Design review of a nanobody against a Flavobacterium GLPGLI family protein

A phenylalanine on a β-strand was the most distinctive residue of this site on a GLPGLI family protein from Flavobacterium. The starting nanobody gathered side chains from all three CDRs around it, while CDR3 paired with the strand's backbone. An acidic loop lay next door. All structures and effects described here were predicted computationally, and none was tested by experiment.

Target sequence: MINKSVLLFLFLSLTTFSQNNFDFVKINYKSFLLDEREEYGCFLYEETTLVTSNLKSFYYEKARDTIIQTMSMGEMDNTSATYNFTYFKDFEKKQVYLNRDYGLKKIIIDSTNNIKWEITKNRKKVMGYSCQEAKGVFRGRNYKAYFLKDIPISNGPFKFDGLPGIILKVQSDDGSVNIEAYEIEYNKDVKFNFSNPFEGKDTATWYEFKEFYKRRLEKVKNYNPEDGMSFSIPIGYIEKFVDE

Starting binder sequence: QVQLVESGGGSVQAGGSLRLSCAASGNVSKLLLMGWFRQGPGKEREGVASIVKEIDYTYYTDSVKGRFTISQDNAKNTIYLQMNSLKPEDTAMYFCAGATLGRILLLAAKFYDYWGRGTQVTVSS

A model of the two together, with the target as the first chain:
């Protein structure tokens, strides 16, 4: 009964809020991420969720829905995201906070609206919606994004934002990044706590993170594998942390 | 609960071509990946080609790039391996494999959950 009640509520929310009369939206994405480095042939599948208003958002692995829902009711420890990543955006401060730190052990602060988009005349259907195409470059890749003006929230999955509507699909030209929405929930008169879950935590700037990553990468490159050990560092899959 | 059945193996002269097929049945909706692996005499099983089914992304081991092509027919839940310009070193038992894990190396056998029985490919000089 609880699951049927939740499903009914979601369907009613979709029909009643399709005219931009909502406080926030929740969007579920599928991500197919590939490591373009030939030697690894790596594949990562993630399901992620964006909960967003015009001013603030959470973007996280879908497995964390229970934790995020608890935070919105003012209850939980949001620092337990070590393996389930969380990105918090504050558009008034133009900041993105993330706990995906690659060993830095600090909350990383990055910027919103970090992409210069070229909106094209091309359109593509996503979930049956006719979306507008935009092209942009972000940290080592060329992207096409598909956004829906009918949801006039300038946000999207991961660090993709800055278009005049919600981004429902992102695809890199090299084929390595593939993110597509599969579910939209409209919410009105439902309280959601958009407080920064990383308030008071130890932080680093994006520049400091990149310098940390460069030094760690150099340490791995100087490692001699002849003793039978192999050593690698994780990559971002979506954004490149070092210049080519 | 996923069954994989290979077909299309056989013997061919060097420079020839063969096309392998692998039909998937059962609970196929959970497969994120399918691929081809091979095992030559006295050798470890090695990855040949794989495909990320939803986005039709293909990946190949270096020794077959430009000669082999993996493809799929989603209506038939089938993948194919078109093998051209065959060499004697391509002689092996070829296995179809499927994976449901969301974080893997595309050509590493240990990440694939489902396996076919194999089909023999023999390339004579």
């Amino acid at each position: 009964m609880i699951n049927k009640s939740v499903l009914l509520f979601l369907f009613l929310s979709l029909t009643t809020f399709s005219q931009n009369n909502f406080d926030f939206v929740k969007i579920n994405y599928k991500s197919f991420l590939l490591d373009e480095r030939e030697e690894y042939g790596c594949f990562l599948y993630e399901e992620t969720t964006l909960v967003t208003s015009n001013l603030k958002s959470f973007y996280y692995e879908k497995a964390r829905d229970t934790i995020i829902q608890t935070m919105s009711m003012g209850e939980m420890d949001n620092t337990s995201a070590t393996y389930n990543f969380t990105y918090f955006k504050d558009f008034e401060k133009k900041q993105v906070y993330l706990n995906r730190d690659y060993g830095l052990k600090k909350i990383i602060i990055d910027s919103t609206n970090n992409i210069k988009w070229e909106i094209t005349k091309n359109r593509k259907k996503v979930m049956g919606y006719s979306c507008q195409e935009a092209k942009g470059v972000f940290r080592g890749r060329n992207y096409k994004a598909y956004f829906l003006k009918d949801i006039p929230i300038s946000n999207g999955p991961f660090k993709f934002d800055g278009l005049p509507g919600i981004i429902l699909k992102v695809q890199s030209d090299d084929g390595s990044v593939n993110i597509e929405a599969y579910e939209i929930e409209y919410n009105k008169d439902v309280k959601f706590n958009f407080s920064n879950p990383f308030e008071g935590k130890d932080t680093a700037t994006w520049y400091e993170f990149k310098e940390f990553y460069k030094r760690r990468l150099e340490k791995v490159k100087n490692y001699n594998p002849e003793d039978g050990m192999s050593f690698s560092i994780p990559i971002g899959y979506i954004e490149k942390f070092v210049d080519e | 609960q996923v069954q994989l059945v290979e077909s299309g193996g056989g013997s061919v002269q060097a420079g020839g071509s063969l096309r392998l097929s692998c039909a998937a049945s059962g609970n196929v909706s959970k497969l994120l990946l399918m691929g081809w692996f091979r095992q030559g005499p006295g050798k470890e099983r090695e990855g040949v080609a794989s495909i990320v089914k939803e986005i039709d992304y293909t990946y190949y081991t270096d020794s077959v790039k430009g000669r082999f092509t993996i493809s799929q027919d989603n209506a038939k839940n089938t993948i194919y391996l078109q093998m051209n310009s065959l060499k004697p070193e391509d002689t092996a038992m070829y296995f179809c494999a499927g994976a449901t894990l969301g974080r893997i190396l595309l050509l590493a056998a240990k990440f694939y959950d489902y396996w076919g029985r194999g089909t023999q490919v023999t390339v004579s000089s």

Numbering is sequential along each chain, with no antibody scheme, and all mutations are on the binder.

The first step was L32P+V52T+Y59G, and predicted affinity fell sharply relative to the starting design. Binder L32 had packed on target F43 and Y45, and binder V52 on target F32 and F43. Binder Y59 had rested on target G41 and hydrogen-bonded to the E38 backbone. No reliable pose emerged, perhaps because the aromatic patch and the loop lost support together.

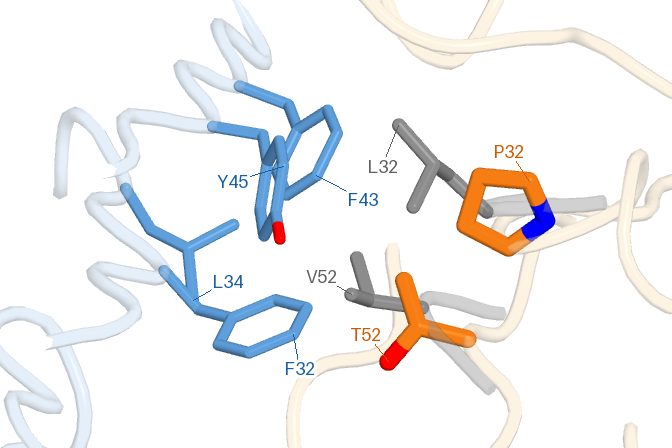
V52T and L32P overlaid on the earlier pose near target F32, F43 and Y45, with old side chains gray, new ones orange and target residues blue. The close-ups each come from a single predicted structure, whose polar contacts are dashed; the text follows the consensus of the predictions, so the two can differ.

Next came V52A+Y59N+L105K, which was predicted to bind much worse and could not be placed with confidence. Binder L105 had packed on target Y40 and C42, but the smaller side chains at binder 52 and 59 could equally have been responsible, by leaving target F43 and G41 less covered.

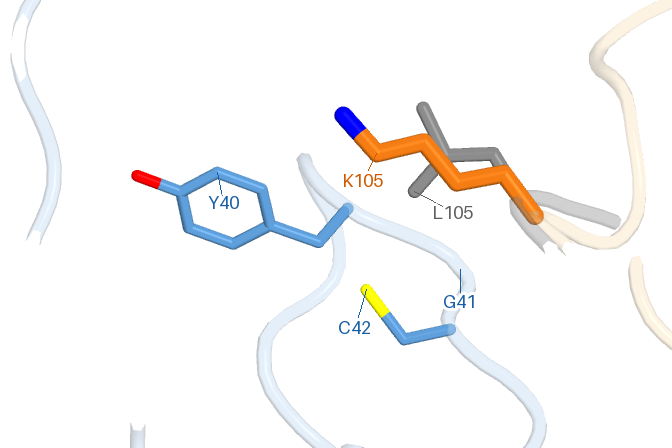
L105K overlaid on the earlier pose beside target Y40, G41 and C42.

Compared with the running best, the binder carrying V52F+I55Q+Y59G showed a large loss of predicted affinity. Binder I55 had packed on target F32 and N178. The pose was uncertain, but a polar glutamine there and a bulky ring at binder 52 may both have disturbed the fit around target F32, while the tyrosine at binder 59 was again missing.

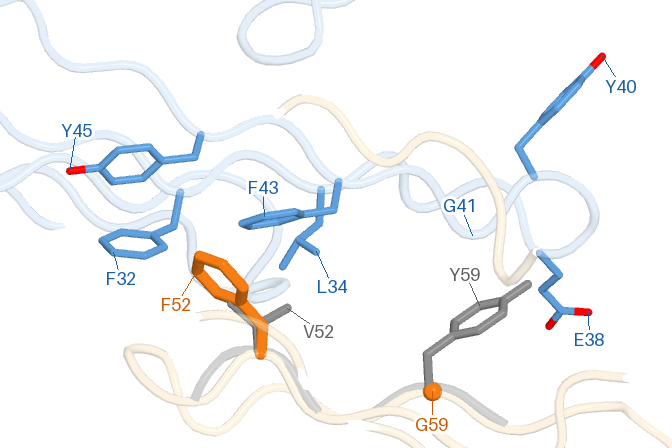
V52F and Y59G overlaid on the earlier pose near target F32, E38, G41 and F43.

The G102F+L105F+L106N variant was expected to bind far less strongly than the running best. Binder G102 and L106 had made backbone hydrogen bonds to target Y45 and G41, at either end of the paired strand. With no dependable pose, one could only infer that replacing glycine strained the pairing, or that asparagine covered target F43 poorly.

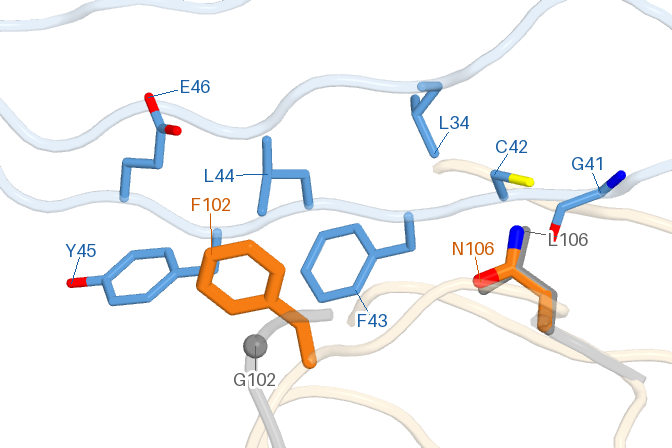
L106N and G102F overlaid on the earlier pose along target G41 to Y45.

With V52W+R103K+I104W, predicted affinity worsened greatly and no clear pose remained. Binder R103 had packed on target L44, and binder I104 had both packed on target F43 and bonded to its backbone. Two tryptophans around that one ring were probably too bulky.

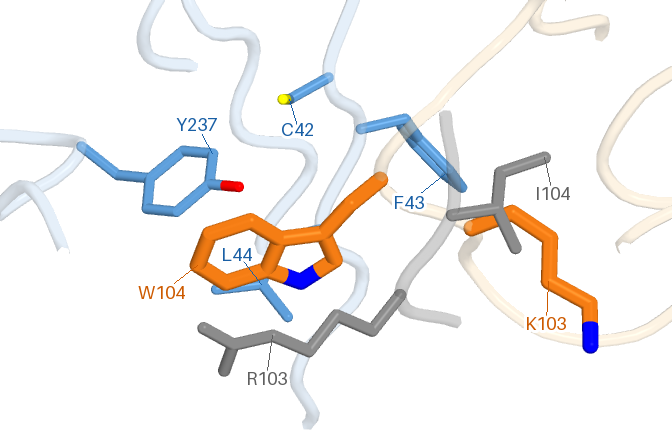
I104W and R103K overlaid on the earlier pose near target F43, L44 and Y237.

The following step made L33V+L105K+L106F, and predicted affinity increased. Binder V33 still touched target F43, while binder K105 kept target C42 but lost Y40. Binder F106 preserved the backbone bond to target G41 and extended its packing from G41 and F43 to L34 and C42. Binder Y57 also gained a hydrogen bond to the target Y40 backbone. The ring's wider reach was a plausible cause, though not an isolated one. All three mutations entered the running best, showing that L105K could be tolerated.

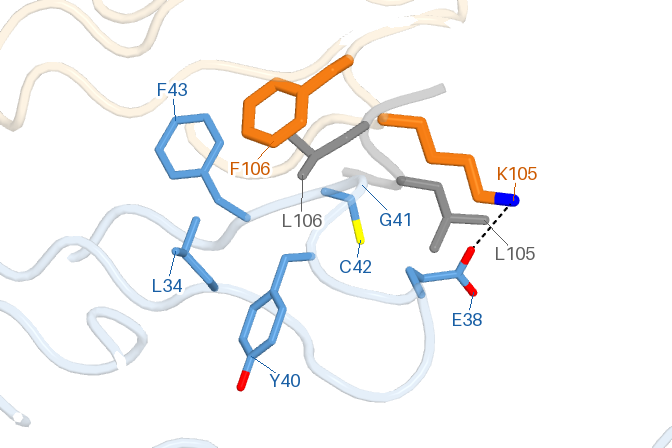
L106F and L105K beside target L34, Y40, G41, C42 and F43.

The V33M+L101F+R103F variant was modelled to bind much worse. Binder M33 stayed on target F43, and binder F101 made no lasting contact where leucine had only grazed that ring. Binder F103 packed on target C42 and L44 but could not make arginine's hydrogen bond to target Y237. Binder K105 regained target Y40, yet binder Y57 lost its bond to that residue's backbone. Extra packing apparently did not repay the lost polar contacts.

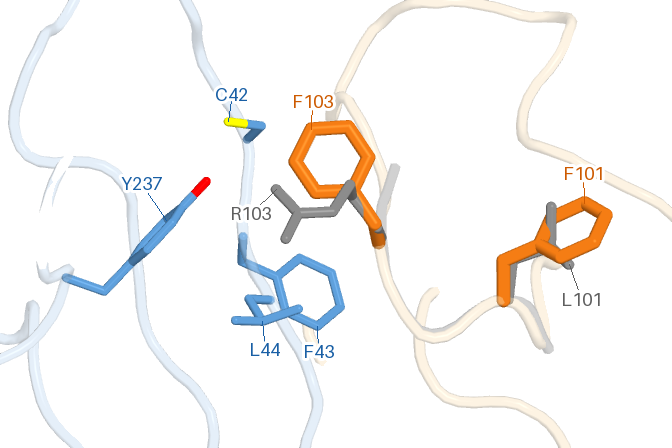
R103F and L101F near target C42, F43, L44 and Y237.

Against the running best, V33F+K105T+F106H showed a steep loss of predicted affinity and gave no trustworthy pose. Binder V33 and F106 had both packed on target F43, and binder K105 on target C42. A ring at binder 33 may have crowded the patch, while histidine offered less nonpolar surface than phenylalanine.

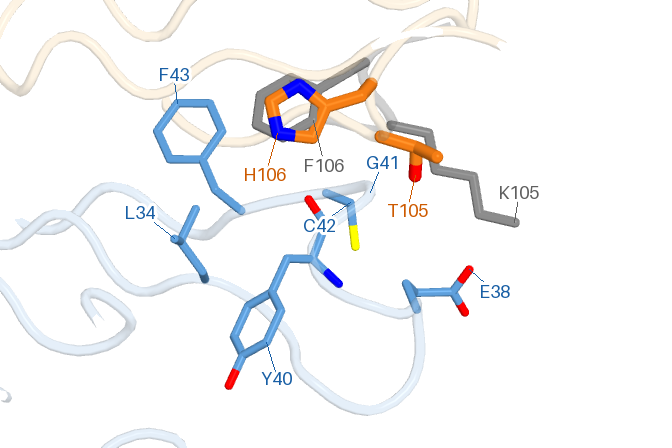
F106H and K105T overlaid on the earlier pose near target L34, G41, C42 and F43.

The binder with L32M+I104Y+F106T was likewise expected to bind far less strongly, and its placement was unresolved. All three original side chains had touched target F43. Tyrosine may have been too large at binder 104, and threonine too short at binder 106 to reach target L34.

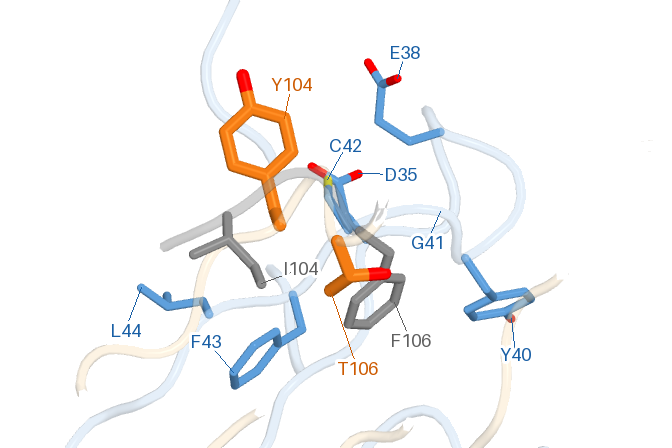
I104Y and F106T overlaid on the earlier pose near target G41, C42 and F43.

After I55H+G102M+F106W, predicted affinity was much lower, without a settled pose. The mutations altered the contact with target F32 and N178, the glycine paired with target Y45, and the ring lying across target L34 and F43. Added bulk along the paired strand was one possible explanation.

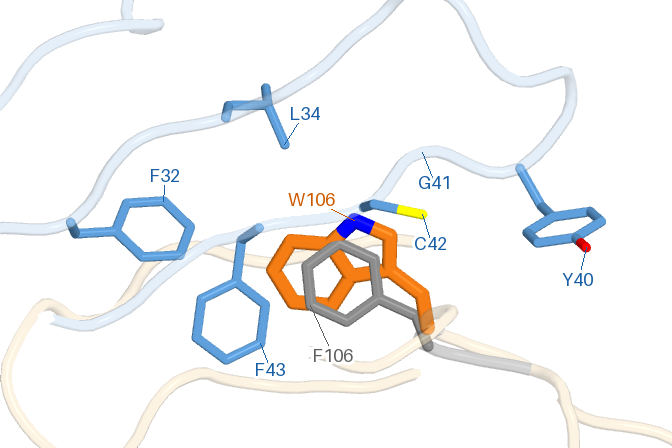
F106W overlaid on the earlier pose near target L34, G41, C42 and F43.

The step V52Y+I55F+R103I strongly decreased predicted affinity and yielded no credible pose. Binder V52 and I55 had shared target F32, where two aromatic rings may not have fitted. Isoleucine at binder 103 also could not supply arginine's hydrogen bond to target Y237.

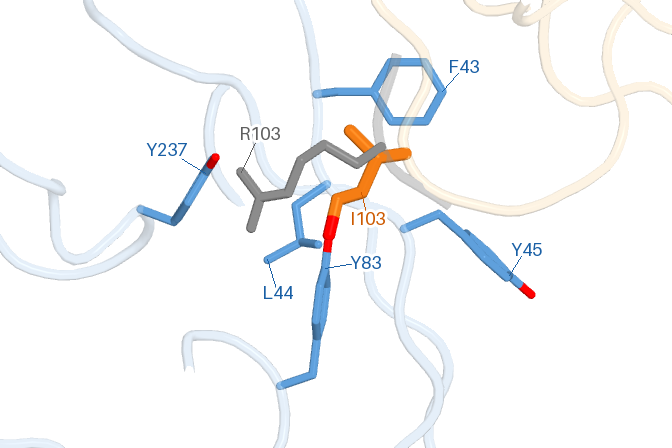
R103I overlaid on the earlier pose near target L44, Y45 and Y237.

The L32V+Y59I+K105Y variant was predicted to bind much worse, again with an undetermined pose. Binder L32 had packed on target F43 and Y45, binder Y59 on target Y40 and G41, and binder K105 on target C42. The shorter, branched replacements at binder 32 and 59 may have fallen short of their partners.

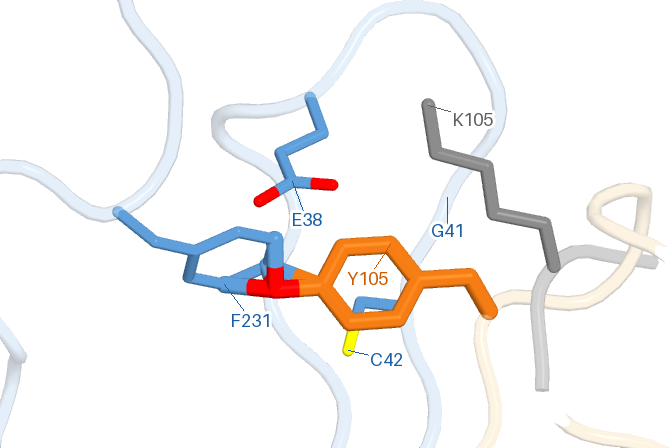
K105Y overlaid on the earlier pose near target E38, G41 and C42.

The binder carrying Y59H+I104M+K110Q showed a gain in predicted affinity. Binder H59 kept the packing on target Y40 and G41 and added hydrogen bonds to target E36 and the E39 backbone. Binder Y57 traded its bond to target Y40 for one to E36, and binder T61 and the D62 backbone bonded to target E39. Binder M104 retained both kinds of contact with target F43, Q110 remained off the interface, and K105 left target C42. The new donors to the acidic loop seemed the likeliest source of the gain, and all three mutations were carried forward.

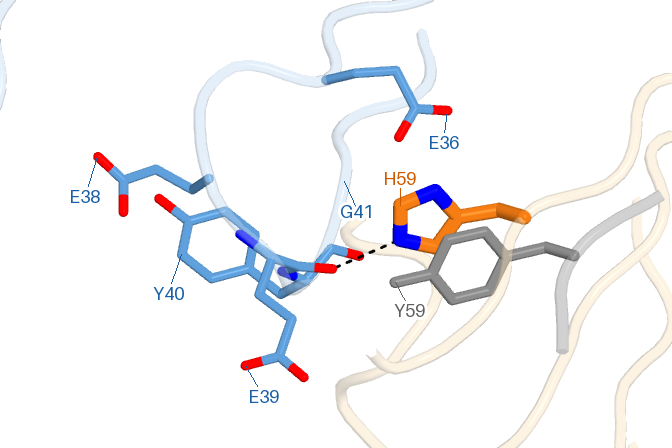
Y59H beside target E36, E38, E39, Y40 and G41.

The F106R+A108L+F111G variant was expected to bind more strongly than the running best. Binder R106 still packed on target L34, G41 and F43 and kept the backbone pairing with Y40 and G41. It added a salt bridge to target E36 and hydrogen bonds to the G41 and C42 backbone. Arginine plausibly suited this boundary because its long stem could cover nonpolar surface while its charged tip met the glutamate. Binder L108 picked up target Y40 as H59 lost it, binder K105 returned to target C42, and binder 111 had no steady contact before or after. The three were kept together, with their separate contributions unknown.

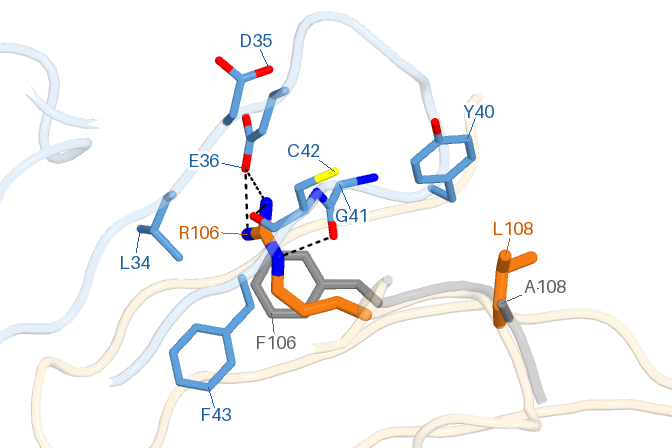
F106R and A108L beside target L34, E36, Y40, G41 and F43.

With Y57I+L101W+R106V, predicted affinity worsened markedly. Binder V106 preserved the backbone pairing but lost target L34 and the E36 salt bridge. Binder I57 held only target L34, giving up E36 and G175, and binder W101 merely brushed target F43. Binder H59 and T61 also lost their bonds to target E39. Strand pairing apparently could not compensate for a weakened hold on the acidic loop.

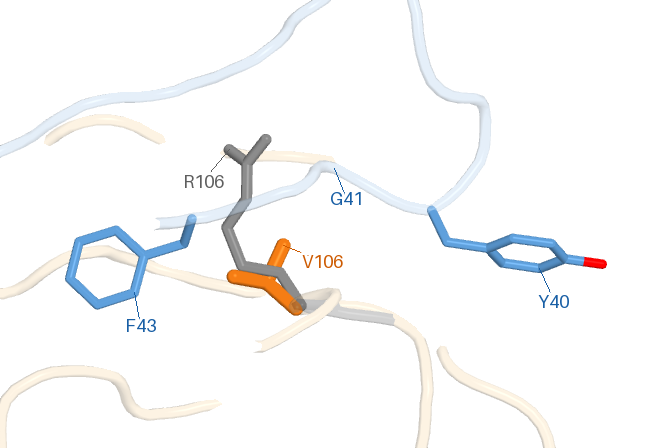
R106V near target Y40, G41 and F43, with the old binder overlaid on the new pose.

The step I55K+K105F+L107R greatly decreased predicted affinity and left the pose in doubt. Binder L107 had packed on target E39 and Y40 and paired with the Y40 backbone, while binder K105 had packed on target Y40 and C42. Lysine at binder 55 put a charge where isoleucine had covered target F32. Adding positive charge near an acidic loop was evidently no guarantee of a gain.

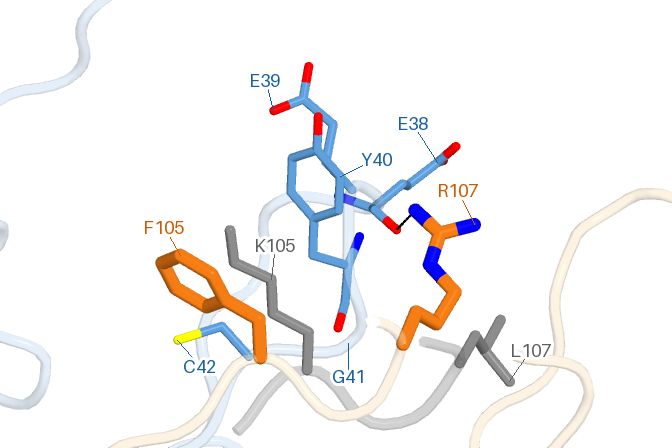
L107R and K105F overlaid on the earlier pose near target E39, Y40 and C42.

The best design overall carried L33V+Y59H+I104M+L105K+L106R+A108L+K110Q+F111G. It was predicted to bind far better than the start, with a confidently modelled interface.

Final binder sequence: QVQLVESGGGSVQAGGSLRLSCAASGNVSKLLVMGWFRQGPGKEREGVASIVKEIDYTHYTDSVKGRFTISQDNAKNTIYLQMNSLKPEDTAMYFCAGATLGRMKRLLAQGYDYWGRGTQVTVSS

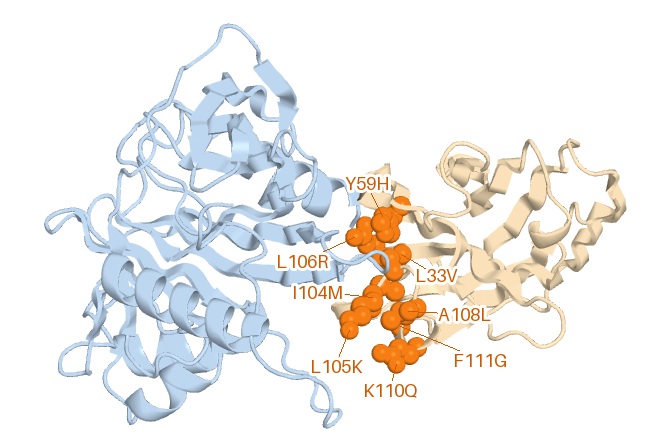
The whole final complex, with the target pale blue, the binder pale orange and side chains that differ from the start as orange spheres.

The predictions favored a binder that paired its CDR3 backbone with target Y40, G41, F43 and Y45, with glycine at binder 102. They favored modest aliphatic side chains over target F32, F43 and Y45, namely binder L32, V33, V52, I55 and M104, and leucines at binder 107 and 108 against target Y40. At the acidic loop they favored hydrogen-bonding groups: binder Y57, H59 and R106 for target E36, and T61 for target E39. Binder 106 did best with a long side chain that combined packing with a salt bridge.

The predictions disfavored aromatics at binder 33, 52, 104 and 105, short side chains or tryptophan at 106, and glycine, asparagine or isoleucine at 59. Every variant that replaced binder L32, V52, I55, G102 or R103 also fared much worse. Because each step changed three residues, these preferences rested on combinations, and no single mutation was shown to be decisive.